Researcher: A loop methionine, ringed by antibody side chains, stands out at this site on the T9SS type A sorting domain-containing protein from Zobellia galactanivorans.

The target sequence is: MEAHPILGRDIYPNPVLDGILYLEGIDADTKNISIYSMMGYRVKSWVPDTSTKTPSIDLGQLDTGTYIMVIESNKRKIIKMIYKV

The starting antibody Fv is: VH: EVQLVESGGDLVKPGGSLKLSCAASGFTFSDYFMSWVRQTPDKRLEWVATILIFGIEKYYPDTVKGRFTISRDNAKNTLYLQMSSLKSEDTAMYYCTRKYFKEDYLGFYIDYWGQGTSVTVSS VL: NIMMTQSPSSLAVSAGEKVTMNCKSSQSLDDLFPIKYGLAWYQQKPGQSPKLLIYWASRRYSGVPDRFTGSGSGTDFTLTISSVQTEDLAVYYCHQSLFLAPSTFGGGTKLEIK

Backbone model:
Amino acid sequence: MEAHPILGRDIYPNPVLDGILYLEGIDADTKNISIYSMMGYRVKSWVPDTSTKTPSIDLGQLDTGTYIMVIESNKRKIIKMIYKV
Amino acid sequence: EVQLVESGGDLVKPGGSLKLSCAASGFTFSDYFMSWVRQTPDKRLEWVATILIFGIEKYYPDTVKGRFTISRDNAKNTLYLQMSSLKSEDTAMYYCTRKYFKEDYLGFYIDYWGQGTSVTVSS
Amino acid sequence: NIMMTQSPSSLAVSAGEKVTMNCKSSQSLDDLFPIKYGLAWYQQKPGQSPKLLIYWASRRYSGVPDRFTGSGSGTDFTLTISSVQTEDLAVYYCHQSLFLAPSTFGGGTKLEIK
Repeated sequence: MEAHPILGRDIYPNPVLDGILYLEGIDADTKNISIYSMMGYRVKSWVPDTSTKTPSIDLGQLDTGTYIMVIESNKRKIIKMIYKV
Repeated sequence: EVQLVESGGDLVKPGGSLKLSCAASGFTFSDYFMSWVRQTPDKRLEWVATILIFGIEKYYPDTVKGRFTISRDNAKNTLYLQMSSLKSEDTAMYYCTRKYFKEDYLGFYIDYWGQGTSVTVSS
Repeated sequence: NIMMTQSPSSLAVSAGEKVTMNCKSSQSLDDLFPIKYGLAWYQQKPGQSPKLLIYWASRRYSGVPDRFTGSGSGTDFTLTISSVQTEDLAVYYCHQSLFLAPSTFGGGTKLEIK
């Protein structure tokens, strides 16, 4: 069975054009967010401030390229591919 | 129906160069990561190169890095492999492959393989 | 690089028999980055290109008969064919591709039908 809980996930803009990524609808109990290069190196890791409706993160220090974002909560692990310009 | 058709395989001497092509059809080519995988005469499979959707990010194993260049033309739905400084160990069947990624699952599987084009590097 | 070792290198069985073949990685695929199963199995019949059989260690690709079952975790993975058919004559390759690179294949297991 492939059923998943409905997740209010809206991660934008993608592509990330000015270095700022907004994390709308992530679980309130999110424990960690990590960003990995396509080679598997962890390039960023933090605990988001879920007290705000739309937490954000500054990716301005990352090189242009494709990355994997992993969002962990007590309920689930969510994986998104993001492109940073 | 997804189709991947390789061409350009040939017999070449060591130190030579060769350019392989792969014509893609039946899917939105520009949405997919693409790779080359080769099968040597002993039937072993070896990943050779991967290129991401915009044609900018490219990845190679150490065995071919610096000698092979992967490229793509999204307007022509075509994948390329430029090979130079060819060695006898580059002798193989070269497959054009499409990479699959599904957001809730990480894994860059090959869901389609072409029929292959044969490269022989021999004196 | 993660090395993938397959065993046995070949085996021969009668149609209808159960077959198990193994794939072992030099590093635990569970312990790499929080994403666990970049393990796939490919089937290559004589004279054909490889075809995807199993992805995420245990998920059957579209059109794959249920006699094929993938399982395992960590360093140890298996492919089982519950009742081998004559058309299952092939070489079976395991493949890890947790990230785009490096990506490695096992040496293959050749299945023959007596």

Modeller: That is Met38. None of these binders has been made or tested, so every structure and binding outcome here is a prediction. Numbering is sequential along each chain and follows no antibody scheme. Binder residues carry VH or VL, and unlabelled residues belong to the target. The parent is the best design so far.

Researcher: Is the VH F101W/VL F33L mutant a stronger binder?

Modeller: Yes, it is predicted to be stronger, and it becomes the parent. In CDR-H3, VH Trp101 rests on Met81 as the phenylalanine does. In CDR-L1, VL Leu33 keeps the contacts with Tyr36 and Val70. The pose shifts, so the new shapes may fit these hydrophobic strand residues better, but neither mutation can be credited alone.

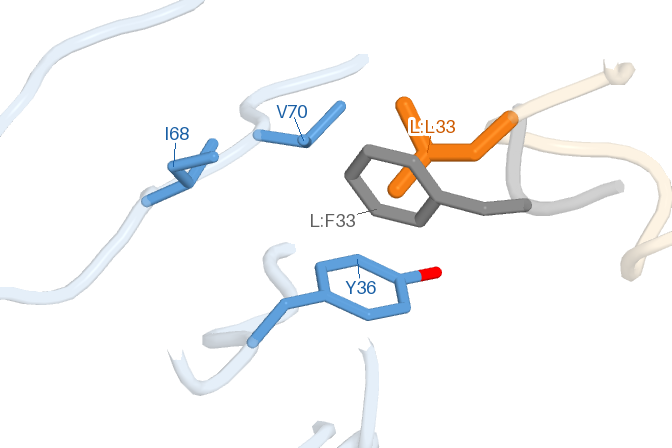
VL F33L beside Tyr36, Ile68 and Val70, with the old side chain gray, the new one orange and target residues blue. These views use one predicted model apiece and draw its polar contacts as dashes; the text counts only contacts that most of the models share.

Researcher: How do you rate VL F99P: helps, hurts or neutral?

Modeller: It hurts predicted binding. In CDR-L3, VL Phe99 spans Tyr36, Met38, Met39, Gly40 and Ile68. Proline only grazes Met38 and Ile68, and the binder shifts, bringing VL Pro34 against Tyr36. Proline probably lacks the reach to cover both loop and strands.

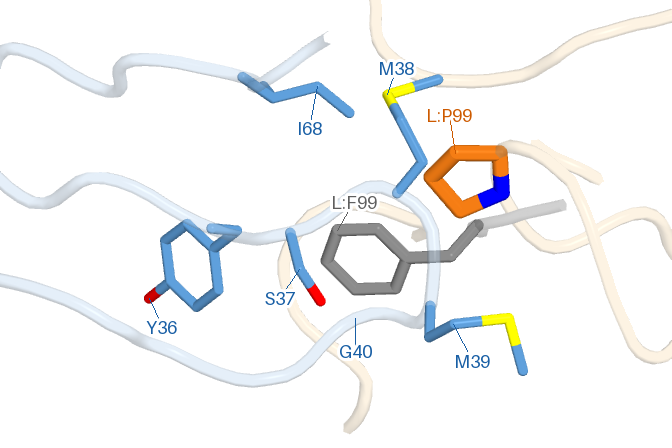
VL F99P with target residues Tyr36 through Gly40 and Ile68.

Researcher: Does VH D104W/VL F99S outperform the parent at binding?

Modeller: No, it is predicted to underperform. VH Asp104 makes a main-chain hydrogen bond with Ile79, whereas the tryptophan, in a different pose, lies on Tyr36, Ile68 and Val70. VL Ser99 holds no stable contact. The tryptophan thus covers some of the surface VL Phe99 vacates, apparently without making up for what is lost.

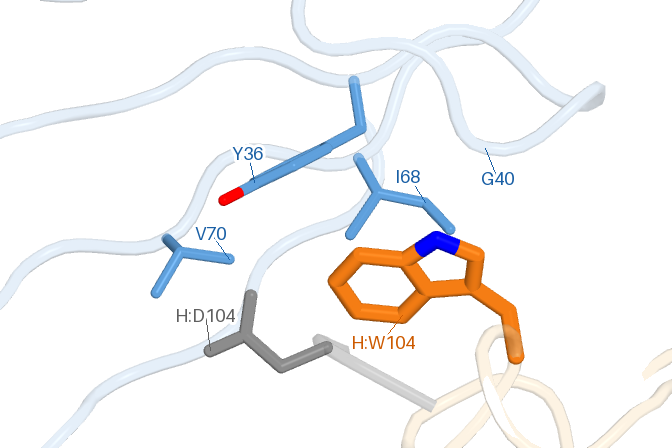
VH D104W near target Tyr36, Ile68 and Val70, with the old binder superposed on the new pose.

Researcher: Is the interaction likely to be reinforced by VL L33F/Y37N?

Modeller: No, the prediction is that it is undermined. The pose shifts, and the restored VL Phe33 meets Lys77, while the leucine sits on Tyr36 and Val70. VL Asn37 loses the tyrosine's faint touch on Lys77. Leaving the hydrophobic patch may be the cost, though either mutation could be responsible.

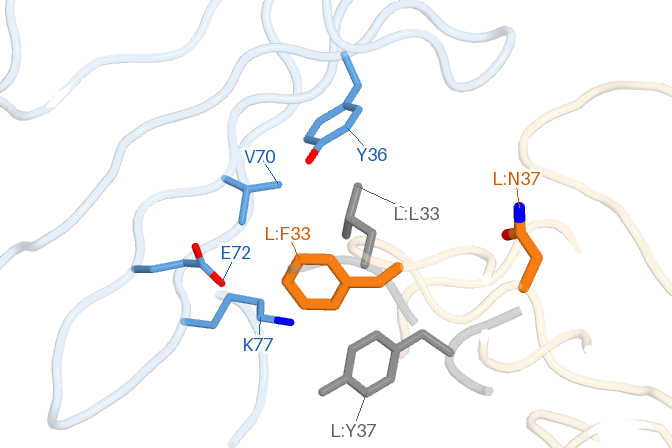
VL L33F/Y37N with target Tyr36, Val70, Glu72 and Lys77.

Researcher: Does VL F99H/A101S make a stronger binder?

Modeller: No, a weaker one in the model. VL His99 only brushes Met38, Met39 and Gly40, and VL Ser101 loosens the alanine's contact with Met39. As the pose moves, VL Pro34 gains Tyr36, but VH Tyr59 leaves Met38, VH Phe108 leaves Ile68, and VL Leu100 loses its backbone hydrogen bond to Met38. More polar side chains seem ill suited to this greasy loop.

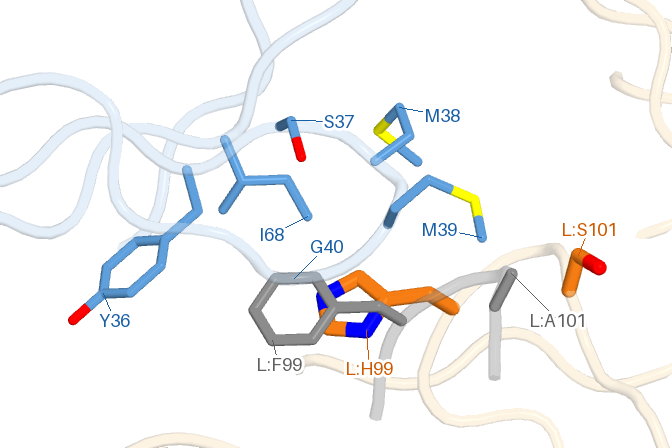
VL F99H/A101S with target Tyr36, Met38, Met39, Gly40 and Ile68.

Researcher: Does VH L106W/VL F99A help, hurt or make no difference?

Modeller: It is predicted to hurt. VH Trp106 lies against Ile68 and Ile79, just as the leucine does. VL Ala99 keeps Met38 and Met39 in a shifted pose but misses Tyr36, Gly40 and Ile68. The missing ring is the likelier cause, given the other replacements there, although the tryptophan may contribute.

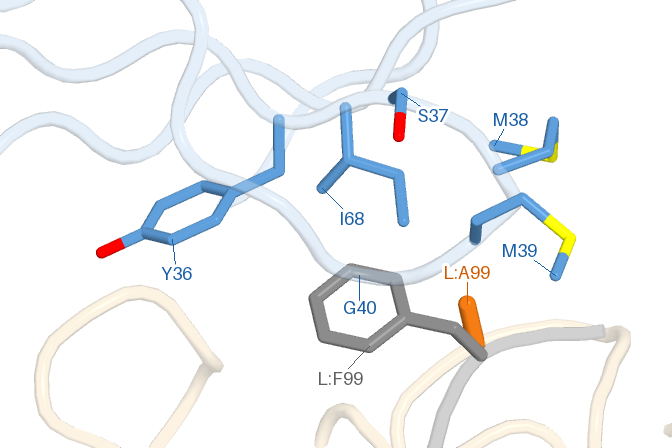
VL F99A with target Tyr36 through Gly40 and Ile68.

Researcher: Does VL L33I outperform the parent?

Modeller: No, they are predicted to perform alike, so leucine stays. Isoleucine retains Tyr36 and drops Val70, which suggests that a similar aliphatic side chain can serve here without the Val70 contact.

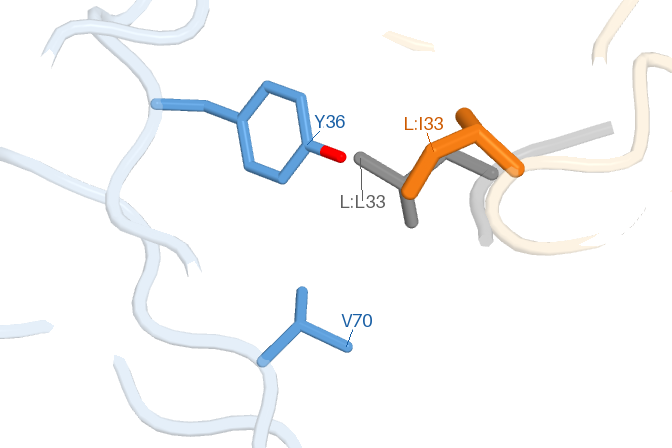
VL L33I beside target Tyr36 and Val70.

Researcher: Is VH K99L/E103T likely to reinforce the interaction?

Modeller: Yes, reinforcement is predicted, and both CDR-H3 mutations join the parent. VH position 99 has no lasting target contact as lysine or leucine. VH Thr103 gives up the glutamate's packing and salt bridge with Lys80 and just skims Pro5, while VH Phe33 gains Ile6. That added packing may help, but the contacts do not clearly explain the gain or assign it to either mutation.

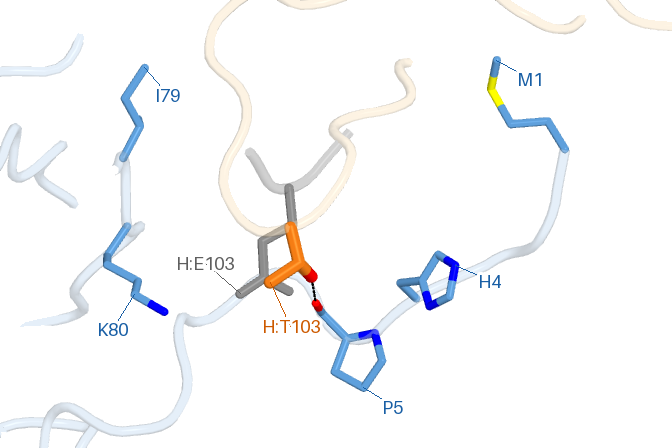
VH E103T with target His4, Pro5, Ile79 and Lys80.

Researcher: Is the VH F33Q mutant a stronger binder?

Modeller: No, it is predicted to be far weaker. In CDR-H1, VH Phe33 nestles among Ile6, Met38 and Met81. The glutamine mutant cannot be placed reliably, so its contacts are unknown. A flexible amide is presumably a poor substitute among these nonpolar side chains.

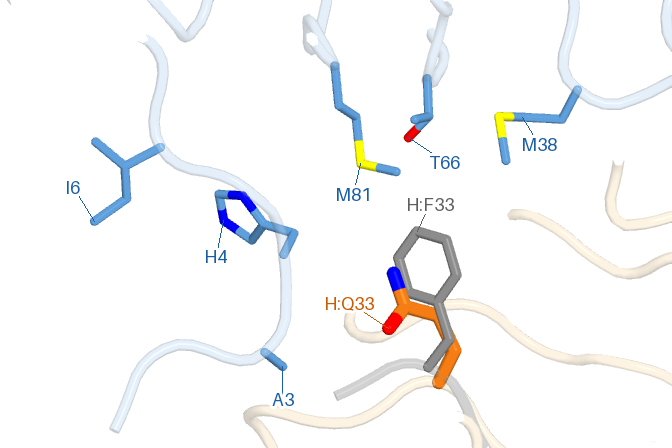
VH F33Q with target Ile6, Met38, Thr66 and Met81.

Researcher: And VH F33H: helpful, harmful or neutral?

Modeller: Very harmful, by prediction, and again no dependable pose emerges. Histidine keeps a flat ring but is smaller and more polar, so Ile6, Met38 and Met81 seem to need more than aromatic character alone.

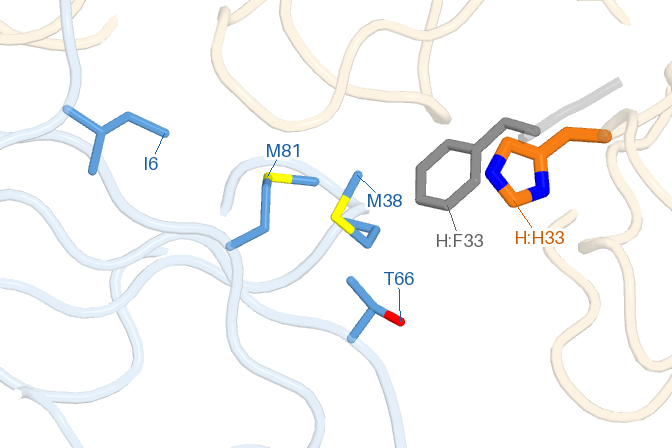
VH F33H with target Ile6, Met38, Thr66 and Met81.

Researcher: Does VH F108G/VL L33F bind better than the parent?

Modeller: No, its computed binding falls far short. In CDR-H3, VH Phe108 touches Met38, Ile68 and Met81, and glycine keeps none of them. VL position 33 trades Tyr36 for Val70. The shifted pose adds a backbone hydrogen bond from VL Ala101 to Met38, but separates VH Phe33 from Ile6, VH Phe54 from Tyr83 and VH Asp104 from Ile79. Glycine plausibly leaves a cavity, though its effect is not isolated.

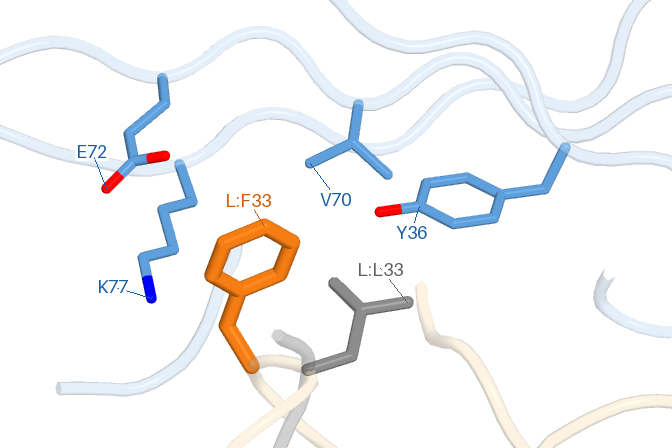
VL L33F with target Tyr36, Val70, Glu72 and Lys77.

Researcher: Would VH Y59S be likely to reinforce the interaction?

Modeller: No, it is expected to undermine it severely. In CDR-H2, VH Tyr59 covers Met38 and Met39, and serine engages neither. The binder shifts, with VH Leu52 reaching Met38 and VH Tyr100 hydrogen bonding to Glu2, while VH Asp104 loses Ile79, VH Phe108 loses Ile68 and VL Leu33 loses Tyr36. The tyrosine may therefore help seat the whole interface.

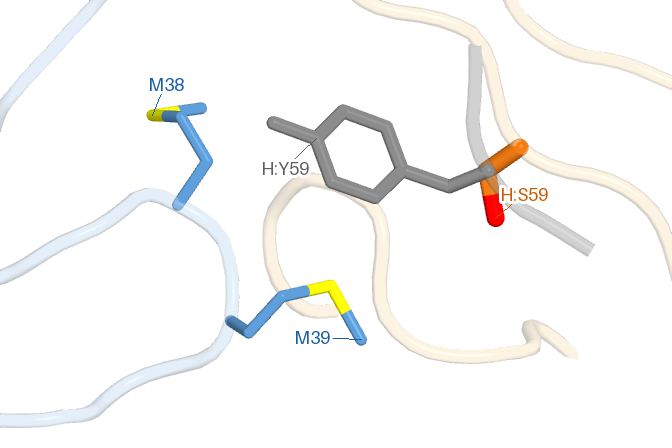
VH Y59S beside target Met38 and Met39.

Researcher: Is VH F33W/D104I a stronger binder?

Modeller: No, it is modelled as much weaker. VH Trp33 keeps Met38 and Met81 but not Ile6. VH Ile104 merely grazes Ile79, without the aspartate's backbone bond there or its salt bridge to Lys80. The pose moves, taking VH Phe54 off Tyr83 and VH Phe108 off Met81. An oversized ring, the lost polar anchors or both could account for it.

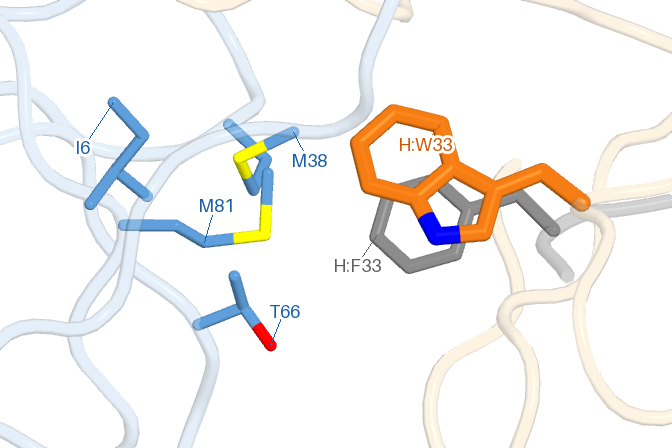
VH F33W with target Ile6, Met38, Thr66 and Met81.

Researcher: How does VL L100Y rate: helps, hurts or neutral?

Modeller: It hurts predicted binding greatly. VL Leu100 sits against Met38 and bonds to it backbone to backbone. Tyrosine touches Met38 and Met39 but lacks that bond, and VH Tyr59 loses both methionines. Ile68 also passes from VH Phe108 to VH Trp101. The new ring appears to crowd out VH Tyr59.

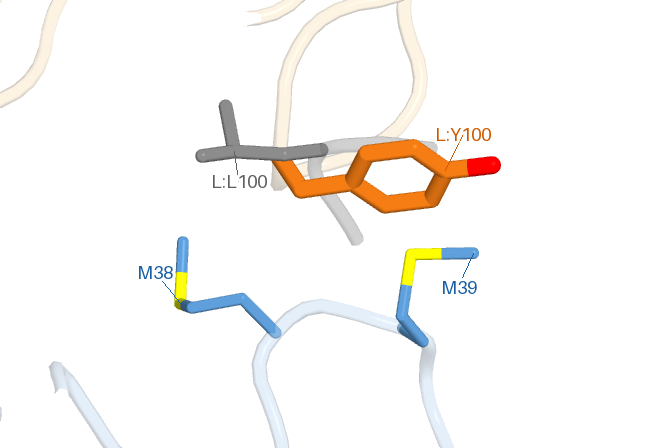
VL L100Y beside target Met38 and Met39.

Researcher: Does VH Y105K outperform the parent?

Modeller: No, predicted binding is about equal, and the parent is retained. VH Tyr105 has only a glancing contact with Ile79 and lysine has no persistent one, so there is probably little to lose.

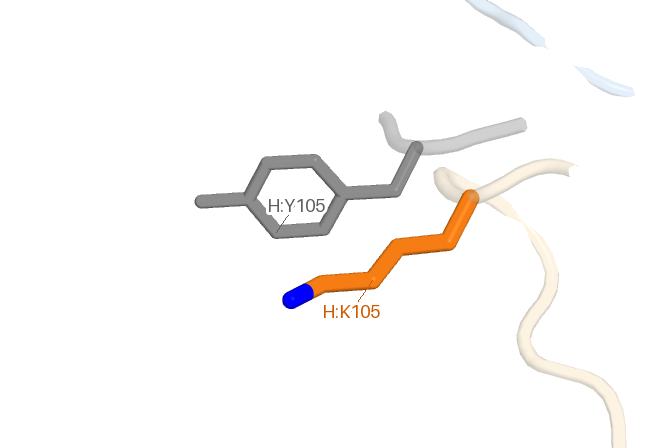
VH Y105K, with no target residue near enough to be drawn.

Researcher: Is the interaction likely to be reinforced by VH D31W/VL F99E?

Modeller: No, it is predicted to be badly undermined. In the parent, VH Asp31 hardly reaches Ile6, while VL Phe99 covers the methionine loop, Tyr36 and Ile68. The mutant has no trustworthy pose to compare. Burying a charge on that nonpolar patch would probably be costly, but the tryptophan could also interfere.

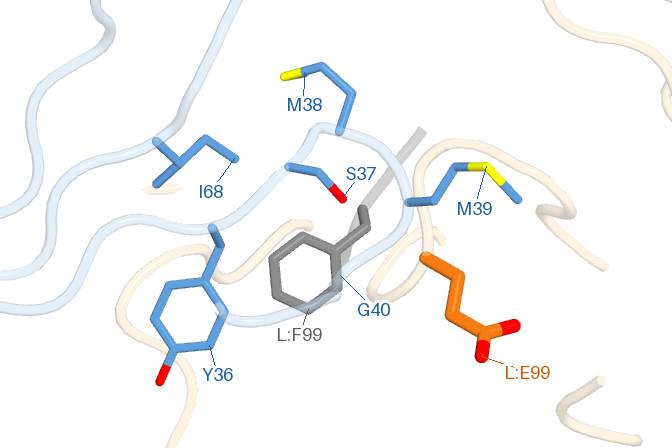
VL F99E, overlaid on the earlier design's pose, with target Tyr36 through Gly40 and Ile68.

Researcher: Is the VL L100V mutant a stronger binder?

Modeller: Yes, stronger in the prediction, and it becomes the parent. Valine preserves the leucine's packing and backbone hydrogen bond with Met38, and VL Ala101 adds its own backbone bond to that residue. VH Trp101 takes over Ile68 from VH Phe108, but that also happens with VL L100Y, so it is unlikely to explain the gain alone. The shorter side chain may let CDR-L3 settle closer to the target loop.

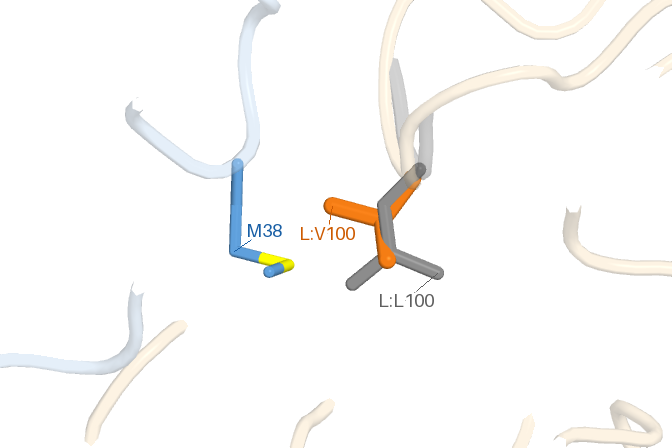
VL L100V beside target Met38.

Researcher: Does VH F108H help, hurt or leave binding unchanged?

Modeller: It hurts in the model, so phenylalanine stays. VH Phe108 lies on Met38 and Met81, and histidine holds neither. VH Trp101 picks up Met38, VL Ala101 gains Met39 but loses its backbone bond to Met38, and VL Leu33 leaves Tyr36. As with glycine, the methionines seem to miss a large nonpolar partner.

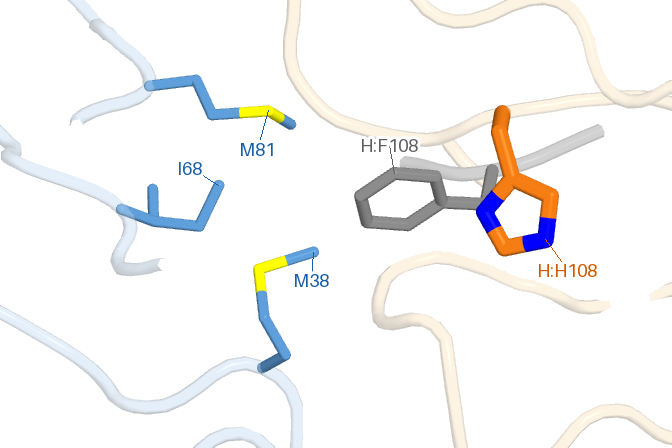
VH F108H with target Met38, Ile68 and Met81.

Researcher: Which design is best overall?

Modeller: The one carrying VH K99L/F101W/E103T and VL F33L/L100V. It is predicted to bind far better than the starting Fv, with moderate confidence in the modelled interface.

Its sequence is: VH: EVQLVESGGDLVKPGGSLKLSCAASGFTFSDYFMSWVRQTPDKRLEWVATILIFGIEKYYPDTVKGRFTISRDNAKNTLYLQMSSLKSEDTAMYYCTRLYWKTDYLGFYIDYWGQGTSVTVSS VL: NIMMTQSPSSLAVSAGEKVTMNCKSSQSLDDLLPIKYGLAWYQQKPGQSPKLLIYWASRRYSGVPDRFTGSGSGTDFTLTISSVQTEDLAVYYCHQSLFVAPSTFGGGTKLEIK

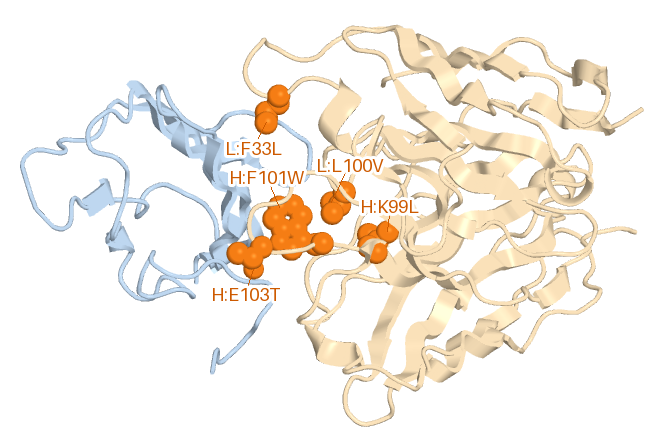
The whole final complex, with the target pale blue, the binder pale orange and side chains that differ from the start as orange spheres.

Researcher: What does this target want from a binder?

Modeller: The predictions favor aromatic rings around its methionines: VH Phe33 on Ile6 and Met81, VH Tyr59 on Met38 and Met39, VH Phe108 on Met38 and Met81, and VL Phe99 across Tyr36 and the methionine loop. They also favor a compact valine at VL position 100, with the CDR-L3 backbone hydrogen bonded to Met38.

Around that core, leucine and isoleucine serve alike at VL position 33, and VH position 105 tolerates lysine. VH Trp101 covers Ile6, Ile68 and Met81, and VH Asp104 holds the Ile79 backbone and Lys80, though neither residue's contribution is isolated. The predictions argue against small or polar replacements for the core rings, and against added bulk at VL position 100 that could displace a well-placed neighbor.